Biochemist: The target is a lasso peptide biosynthesis PqqD family chaperone from Paenibacillus.

Target sequence: MMANGTLTMGHIIAQTKGNLVSNMDNDKVLMSINSGKYYNLGGIGGKIWELIETPVSVEEIVAALTVEYEVGTAECSSQVLAFLHNLLQEQLIEANVGAGIHSK

Starting nanobody, numbered sequentially along the chain: EVQLVESGGGLVQPGGSLRLSCAASGFTISGYIMAWFRQAPGKEREFVAESMGLSMLAYGASVVGRFTMSRDDSKNTVYLQMNSLRAEDTAVYYCAAKRIGSPSVDFEYWGQGTLVTVSS

A model of the two together, with the target as the first chain:
Amino acid sequence: MMANGTLTMGHIIAQTKGNLVSNMDNDKVLMSINSGKYYNLGGIGGKIWELIETPVSVEEIVAALTVEYEVGTAECSSQVLAFLHNLLQEQLIEANVGAGIHSK
Amino acid sequence: EVQLVESGGGLVQPGGSLRLSCAASGFTISGYIMAWFRQAPGKEREFVAESMGLSMLAYGASVVGRFTMSRDDSKNTVYLQMNSLRAEDTAVYYCAAKRIGSPSVDFEYWGQGTLVTVSS
């Protein structure tokens, strides 16, 4: 887990353990045992969460989003990095600077 | 000057609803993580809700399913819709802001608060 470094496009992102998905009314809600918070999964943030069900690089996340949405790569990269930084602070994800190996 | 101004607090009966607003000036909320906290008399400040960015929202366990946060970037305002209110929701509610991508976990800007009293 990256403690104080800045996330980069090459980092591999994965969901941490201890997160449960449940339905509350018509919404999917992520419950974090670590934080005790409930997260409403929707929109682009929810899409990113789905993409990282398997470890993927930030670059791959950005590529998938630019294909699905009409956004510029630079703007998308900036917003994705900022969002992932927030998830890292919430201990919802982990980021690894591995040997460049991407697991499926 | 950066300001966050909460409004919409008041006296409401148990089971009732109330909508809080937080108007920001001096900065554009689109670049910020916006959040709601509350503090009841004699208690520590409690997390209520946060816009995580990209339409993802976080809620505290005590309010999930009853409170809904939203934001309107065109009005530079965030909202907290509070439904099914209970006496234990009585508190001063604060709006807070932190730059997206900030390395700090601490919120940079805080409003003055708005009082919500849930009483029969």

Structural biologist: All structures and binding effects here are computed, and none is measured.

Biochemist: What does S to I at position 55 of the nanobody do?

Structural biologist: It gives a large predicted loss against the starting design, our reference. S55, in CDR2, only grazes the target's N40, G42 and G43, and the mutant has no reliable pose. A branched, nonpolar side chain may fit poorly beside that glycine-rich stretch.

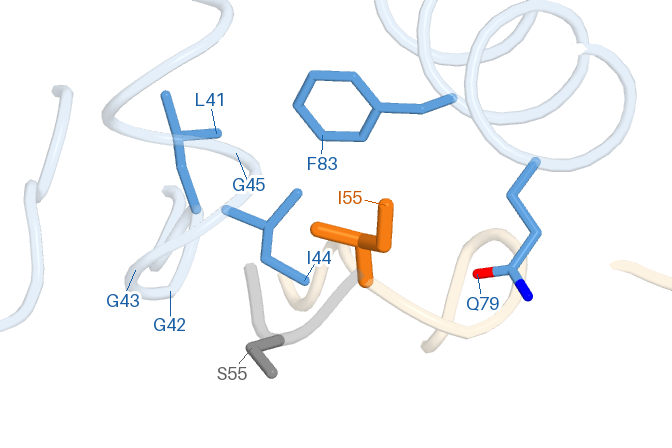
S to I at position 55 near target G42, G43 and I44, with the old side chain gray, the new one orange and target residues blue. The close-ups each come from a single predicted structure, whose polar contacts are dashed; the text follows the consensus of the predictions, so the two can differ.

Biochemist: And E to R at position 50, with L to I at position 54?

Structural biologist: The modelled interaction gets much weaker. E50 forms a salt bridge with target K37, though it also lies near the like-charged E90. L54 rests against target I44 and F83, with a backbone hydrogen bond to G45. Arginine might repel K37, but the mutant's placement is uncertain and either replacement could be responsible.

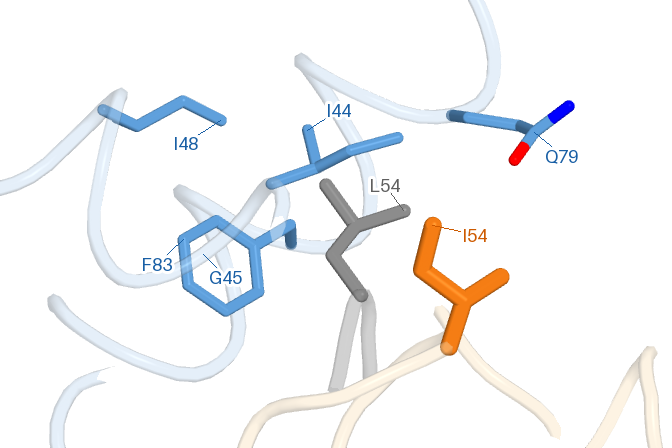
L to I at position 54, laid onto the earlier pose, near target I44, G45 and F83.

Biochemist: What about S to G at position 104, in CDR3?

Structural biologist: That comes out far behind in the prediction, with no dependable pose. S104 merely brushes target Q89, so its contacts don't explain this. Glycine may loosen the loop.

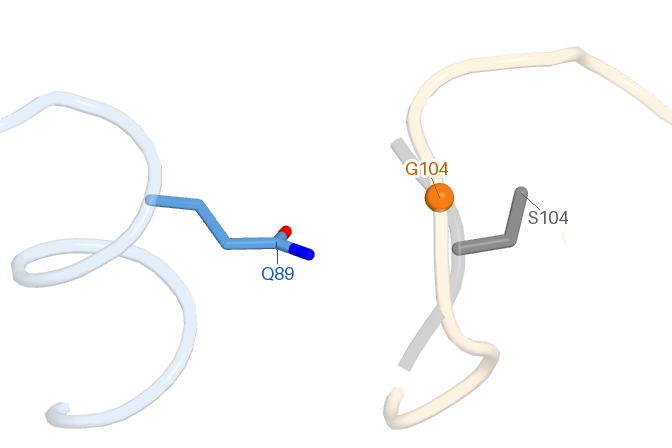
S to G at position 104 beside target Q89.

Biochemist: Suppose we combine S to R at position 55 and L to I at position 57.

Structural biologist: The predicted loss is large, and no convincing pose emerges. In the reference, L57 makes a backbone hydrogen bond with target N40. Isoleucine could make it too, so crowding by arginine is plausible, though the replacements can't be separated.

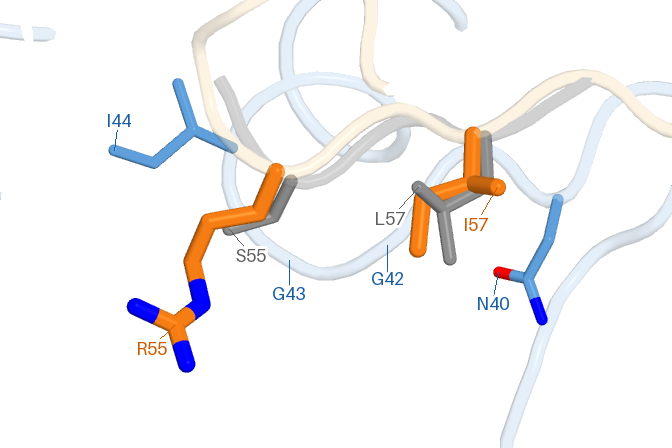
S to R at position 55 and L to I at position 57 near target N40, G42 and G43.

Biochemist: How does Y to D at position 59 fare?

Structural biologist: It falls far behind in the prediction and can't be placed reliably. Y59 pairs with target Y38 backbone to backbone. Aspartate, which is poorly suited to strands, may unsettle that pairing.

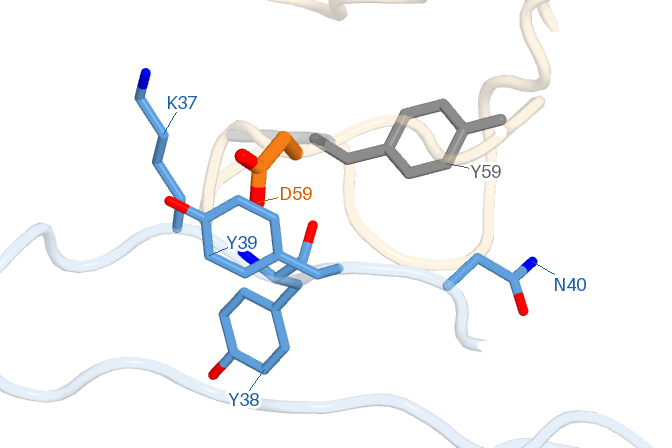
Y to D at position 59, laid onto the earlier pose, near target Y38 and N40.

Biochemist: What happens with M to I at position 52?

Structural biologist: There is a predicted gain, and this mutant becomes the reference. M52 lies against target Y39, N86 and E90. I52 keeps Y39 and E90, adds F83, and meets N86 through a backbone hydrogen bond. The stiffer hydrophobic side chain may seat CDR2 more snugly against the target's helix.

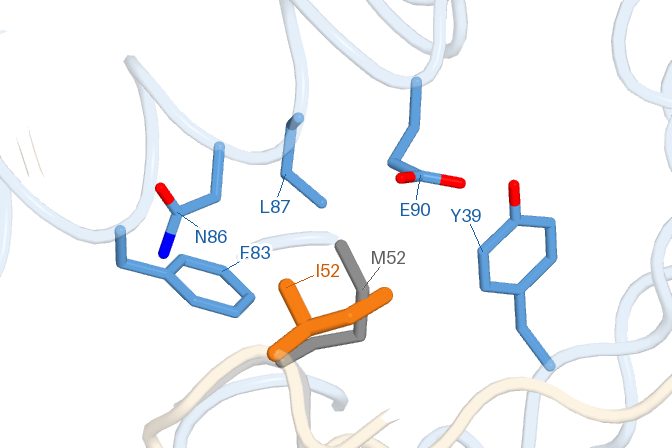
M to I at position 52 among target Y39, F83, N86 and E90.

Biochemist: And S to N at position 55, with M to L at position 56?

Structural biologist: The modelled interaction gets weaker. M56 nestles among target Y39, L41, F83 and L87, whereas L56 trades L41 and F83 for N86. N55 reaches target F83 and hydrogen-bonds to N86, but the pose shifts and the binder's I52 loses Y39 and F83. The new contacts apparently don't compensate for the hydrophobic packing given up.

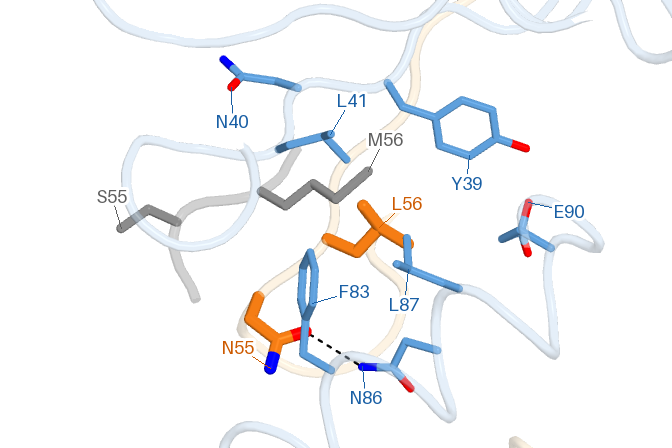
S to N at position 55 and M to L at position 56 near target Y39, L41, F83 and N86.

Biochemist: What does A to I at position 58 give?

Structural biologist: A large predicted loss, without a trustworthy pose. A58 sits against target Y39, between the binder's backbone-bonded L57 and Y59. A bigger side chain probably pushes the strands apart.

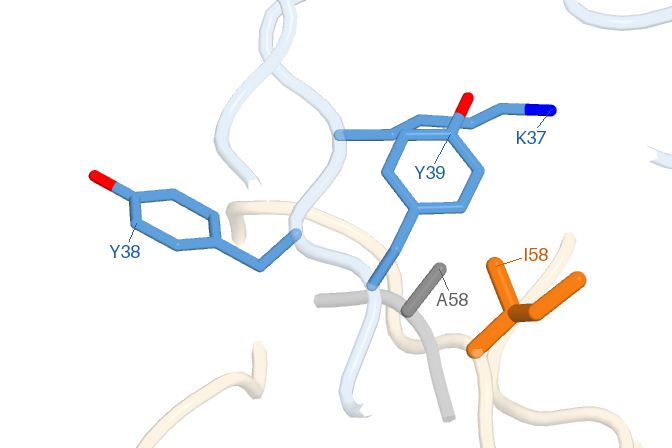
A to I at position 58 beside target Y38 and Y39.

Biochemist: What about L to H at position 54, plus S to L at position 104?

Structural biologist: The pair comes out behind in the prediction. Neither new residue holds a steady contact, so L54's packing on target I44 and F83 is gone. The pose moves, and the binder's I33 and G101 pick up target Q89. Histidine may be too polar for the patch, although L104 could contribute.

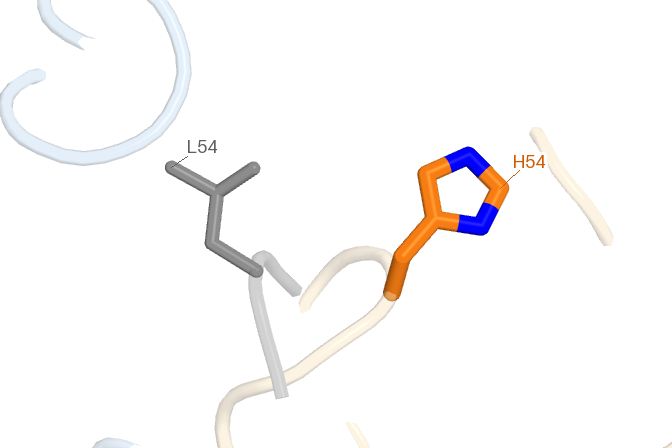
L to H at position 54, with the old binder laid onto the new pose and no target residue close enough to draw.

Biochemist: And I to T at position 52?

Structural biologist: The modelled interaction weakens sharply, leaving no credible pose. Threonine is branched like isoleucine but smaller and polar, which suggests that the space by target Y39 and F83 needs hydrophobic bulk.

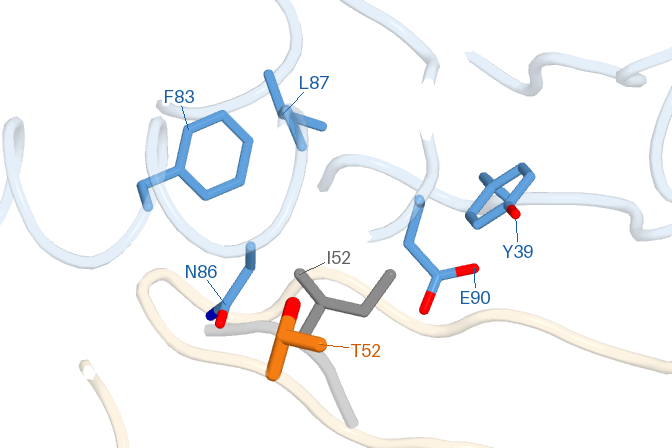
I to T at position 52 near target Y39, F83 and N86.

Biochemist: How does L to I at position 54 do alone?

Structural biologist: It brings a predicted loss. I54 keeps none of leucine's contacts with target I44, F83 and G45, and the binder's I52 loses Y39 and F83. The two side chains are isomers, so shape seems to matter here as well as hydrophobicity.

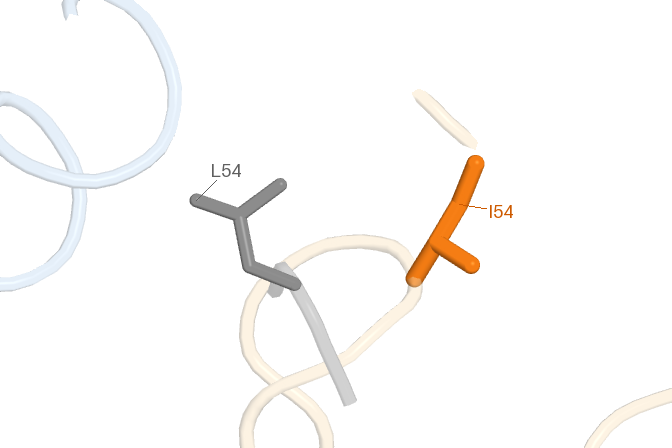
L to I at position 54, with the old binder laid onto the new pose and no target residue within drawing range.

Biochemist: Take I to L at position 33, in CDR1, with Y to W at position 59.

Structural biologist: That mutant trails the reference in the prediction. W59 keeps the backbone bond to target Y38 and adds packing on Y38 and N40. However, I33 leans on target N86 while L33 only skims E90, and the binder's I52 loses Y39, F83 and N86. Those losses may outweigh the added packing, with either replacement the possible cause.

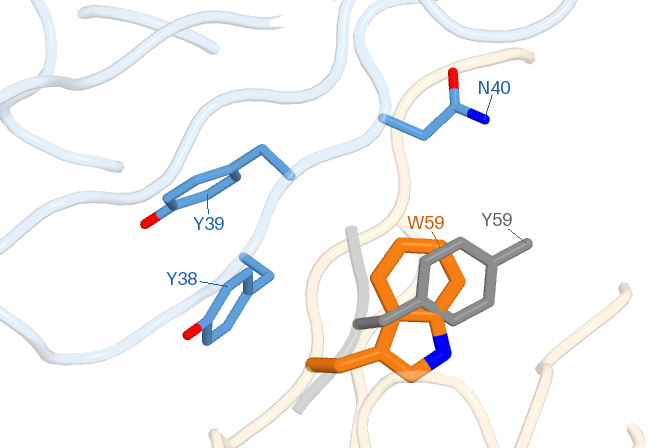
Y to W at position 59 beside target Y38, Y39 and N40.

Biochemist: And Y to V at position 59?

Structural biologist: The predicted loss is large, even though the backbone bond to target Y38 survives. The binder's I33 loses N86, and its I52 loses Y39 and F83. Considering aspartate too, I infer that the aromatic ring helps position CDR2, though the contacts don't show how.

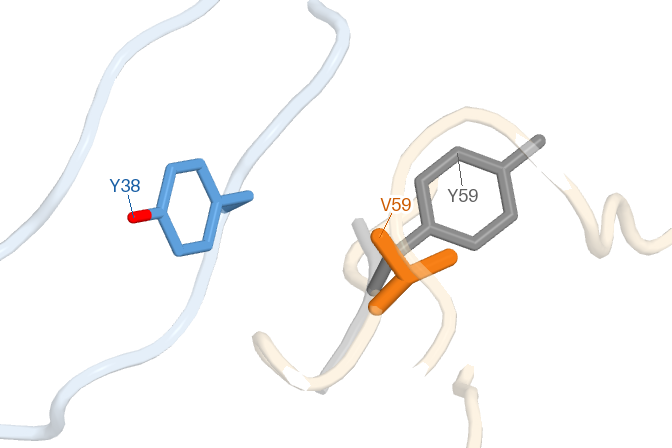
Y to V at position 59 beside target Y38.

Biochemist: What about G to Y at position 53 and S to Y at position 55?

Structural biologist: The modelled interaction becomes far weaker, with no reliable placement. G53 lightly touches target F83, and S55 lies by G42 and G43. There may be too little room for one or both rings.

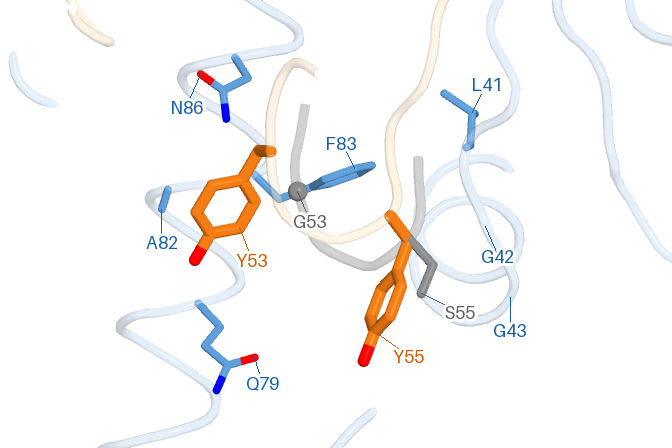
G to Y at position 53 and S to Y at position 55 near target G42, G43 and F83.

Biochemist: What about L to F at position 54 and S to D at position 55?

Structural biologist: This mutant comes out ahead in the prediction and becomes the reference. F54 gives up the backbone bond to target G45 but keeps I44 and F83 and extends to I48, Q79 and V80. D55 rests on target G42 and hydrogen-bonds to the backbone of G43 and I44. The ring seems to fill a groove between helices, while aspartate suits the free amide groups where a helix begins. Neither can be credited alone.

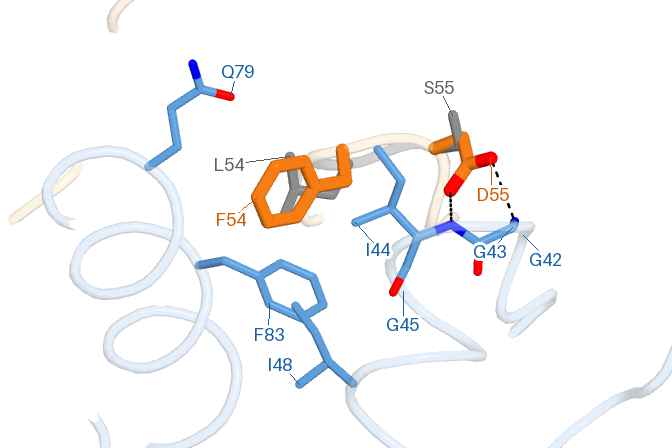
L to F at position 54 and S to D at position 55 near target G43, I44, I48 and F83.

Biochemist: And F to H at position 54, with D to N at position 55?

Structural biologist: There is a large predicted loss. H54 has no steady contact, and N55 only grazes target N40, L41 and G42, without aspartate's hydrogen bonds. The shapes are similar, so the missing hydrophobicity, the missing charge or both probably matter.

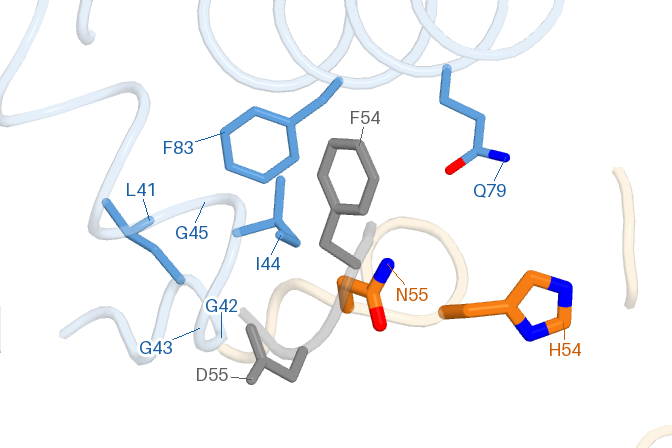
F to H at position 54 and D to N at position 55 near target G42, G43, I44 and F83.

Biochemist: How about M to D at position 56, with S to Q at position 102?

Structural biologist: The modelled interaction gets much weaker. D56 keeps target L41 and hydrogen-bonds to G42's backbone, but abandons Y39, F83 and L87. Q102 loses serine's backbone bonds to target H85 and Q89, and the pose shifts. A charge in methionine's hydrophobic pocket is likely costly, though the CDR3 replacement may share the blame.

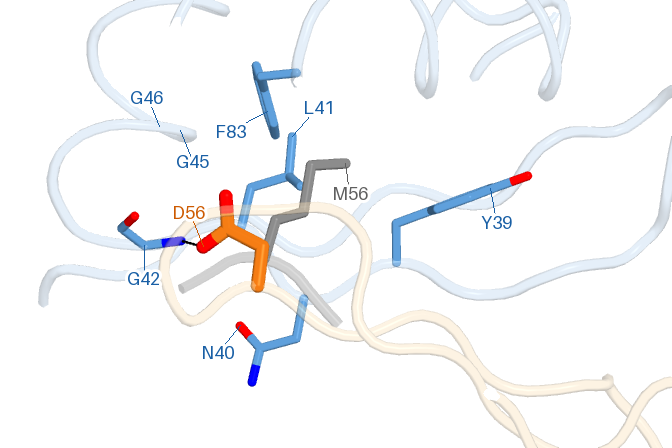
M to D at position 56 near target Y39, L41, G42 and F83.

Biochemist: Which design is best overall?

Structural biologist: The one carrying M to I at position 52, L to F at position 54 and S to D at position 55. Its predicted gain over the start is large, although confidence in its interface is only moderate.

Its sequence: EVQLVESGGGLVQPGGSLRLSCAASGFTISGYIMAWFRQAPGKEREFVAESIGFDMLAYGASVVGRFTMSRDDSKNTVYLQMNSLRAEDTAVYYCAAKRIGSPSVDFEYWGQGTLVTVSS

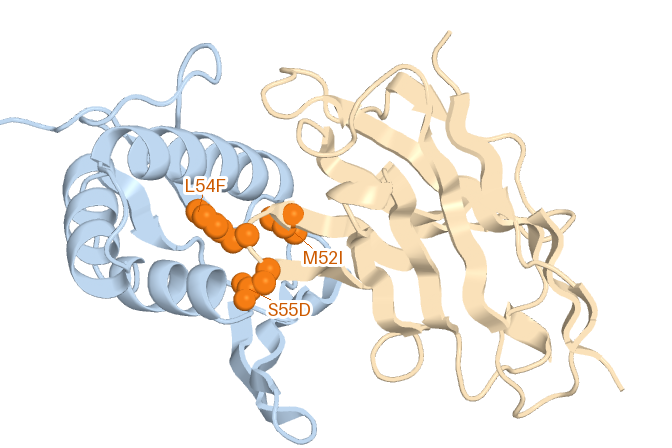
The whole final complex, with the target pale blue, the binder pale orange and the side chains that differ from the start as orange spheres.

Biochemist: So what does this target want from a binder?

Structural biologist: The predictions favor an interface built on CDR2, with hydrophobic I52, F54 and M56 gathered around target F83, and a short, acidic D55 at the backbone of target G43 and I44. The binder's positions 57 to 59 pair with the target's Y38 to N40 strand, apparently best with a small residue at 58 and tyrosine at 59. At the edges, the binder's E50 meets target K37, its I33 meets N86, and CDR3 bonds to H85 and Q89.

The predictions argue against threonine at binder position 52, isoleucine at 54, bulk at 55 or 58, small side chains at 59 and glycine at 104. Histidine at 54 and replacing M56 also look unfavorable, though they appear only alongside other replacements.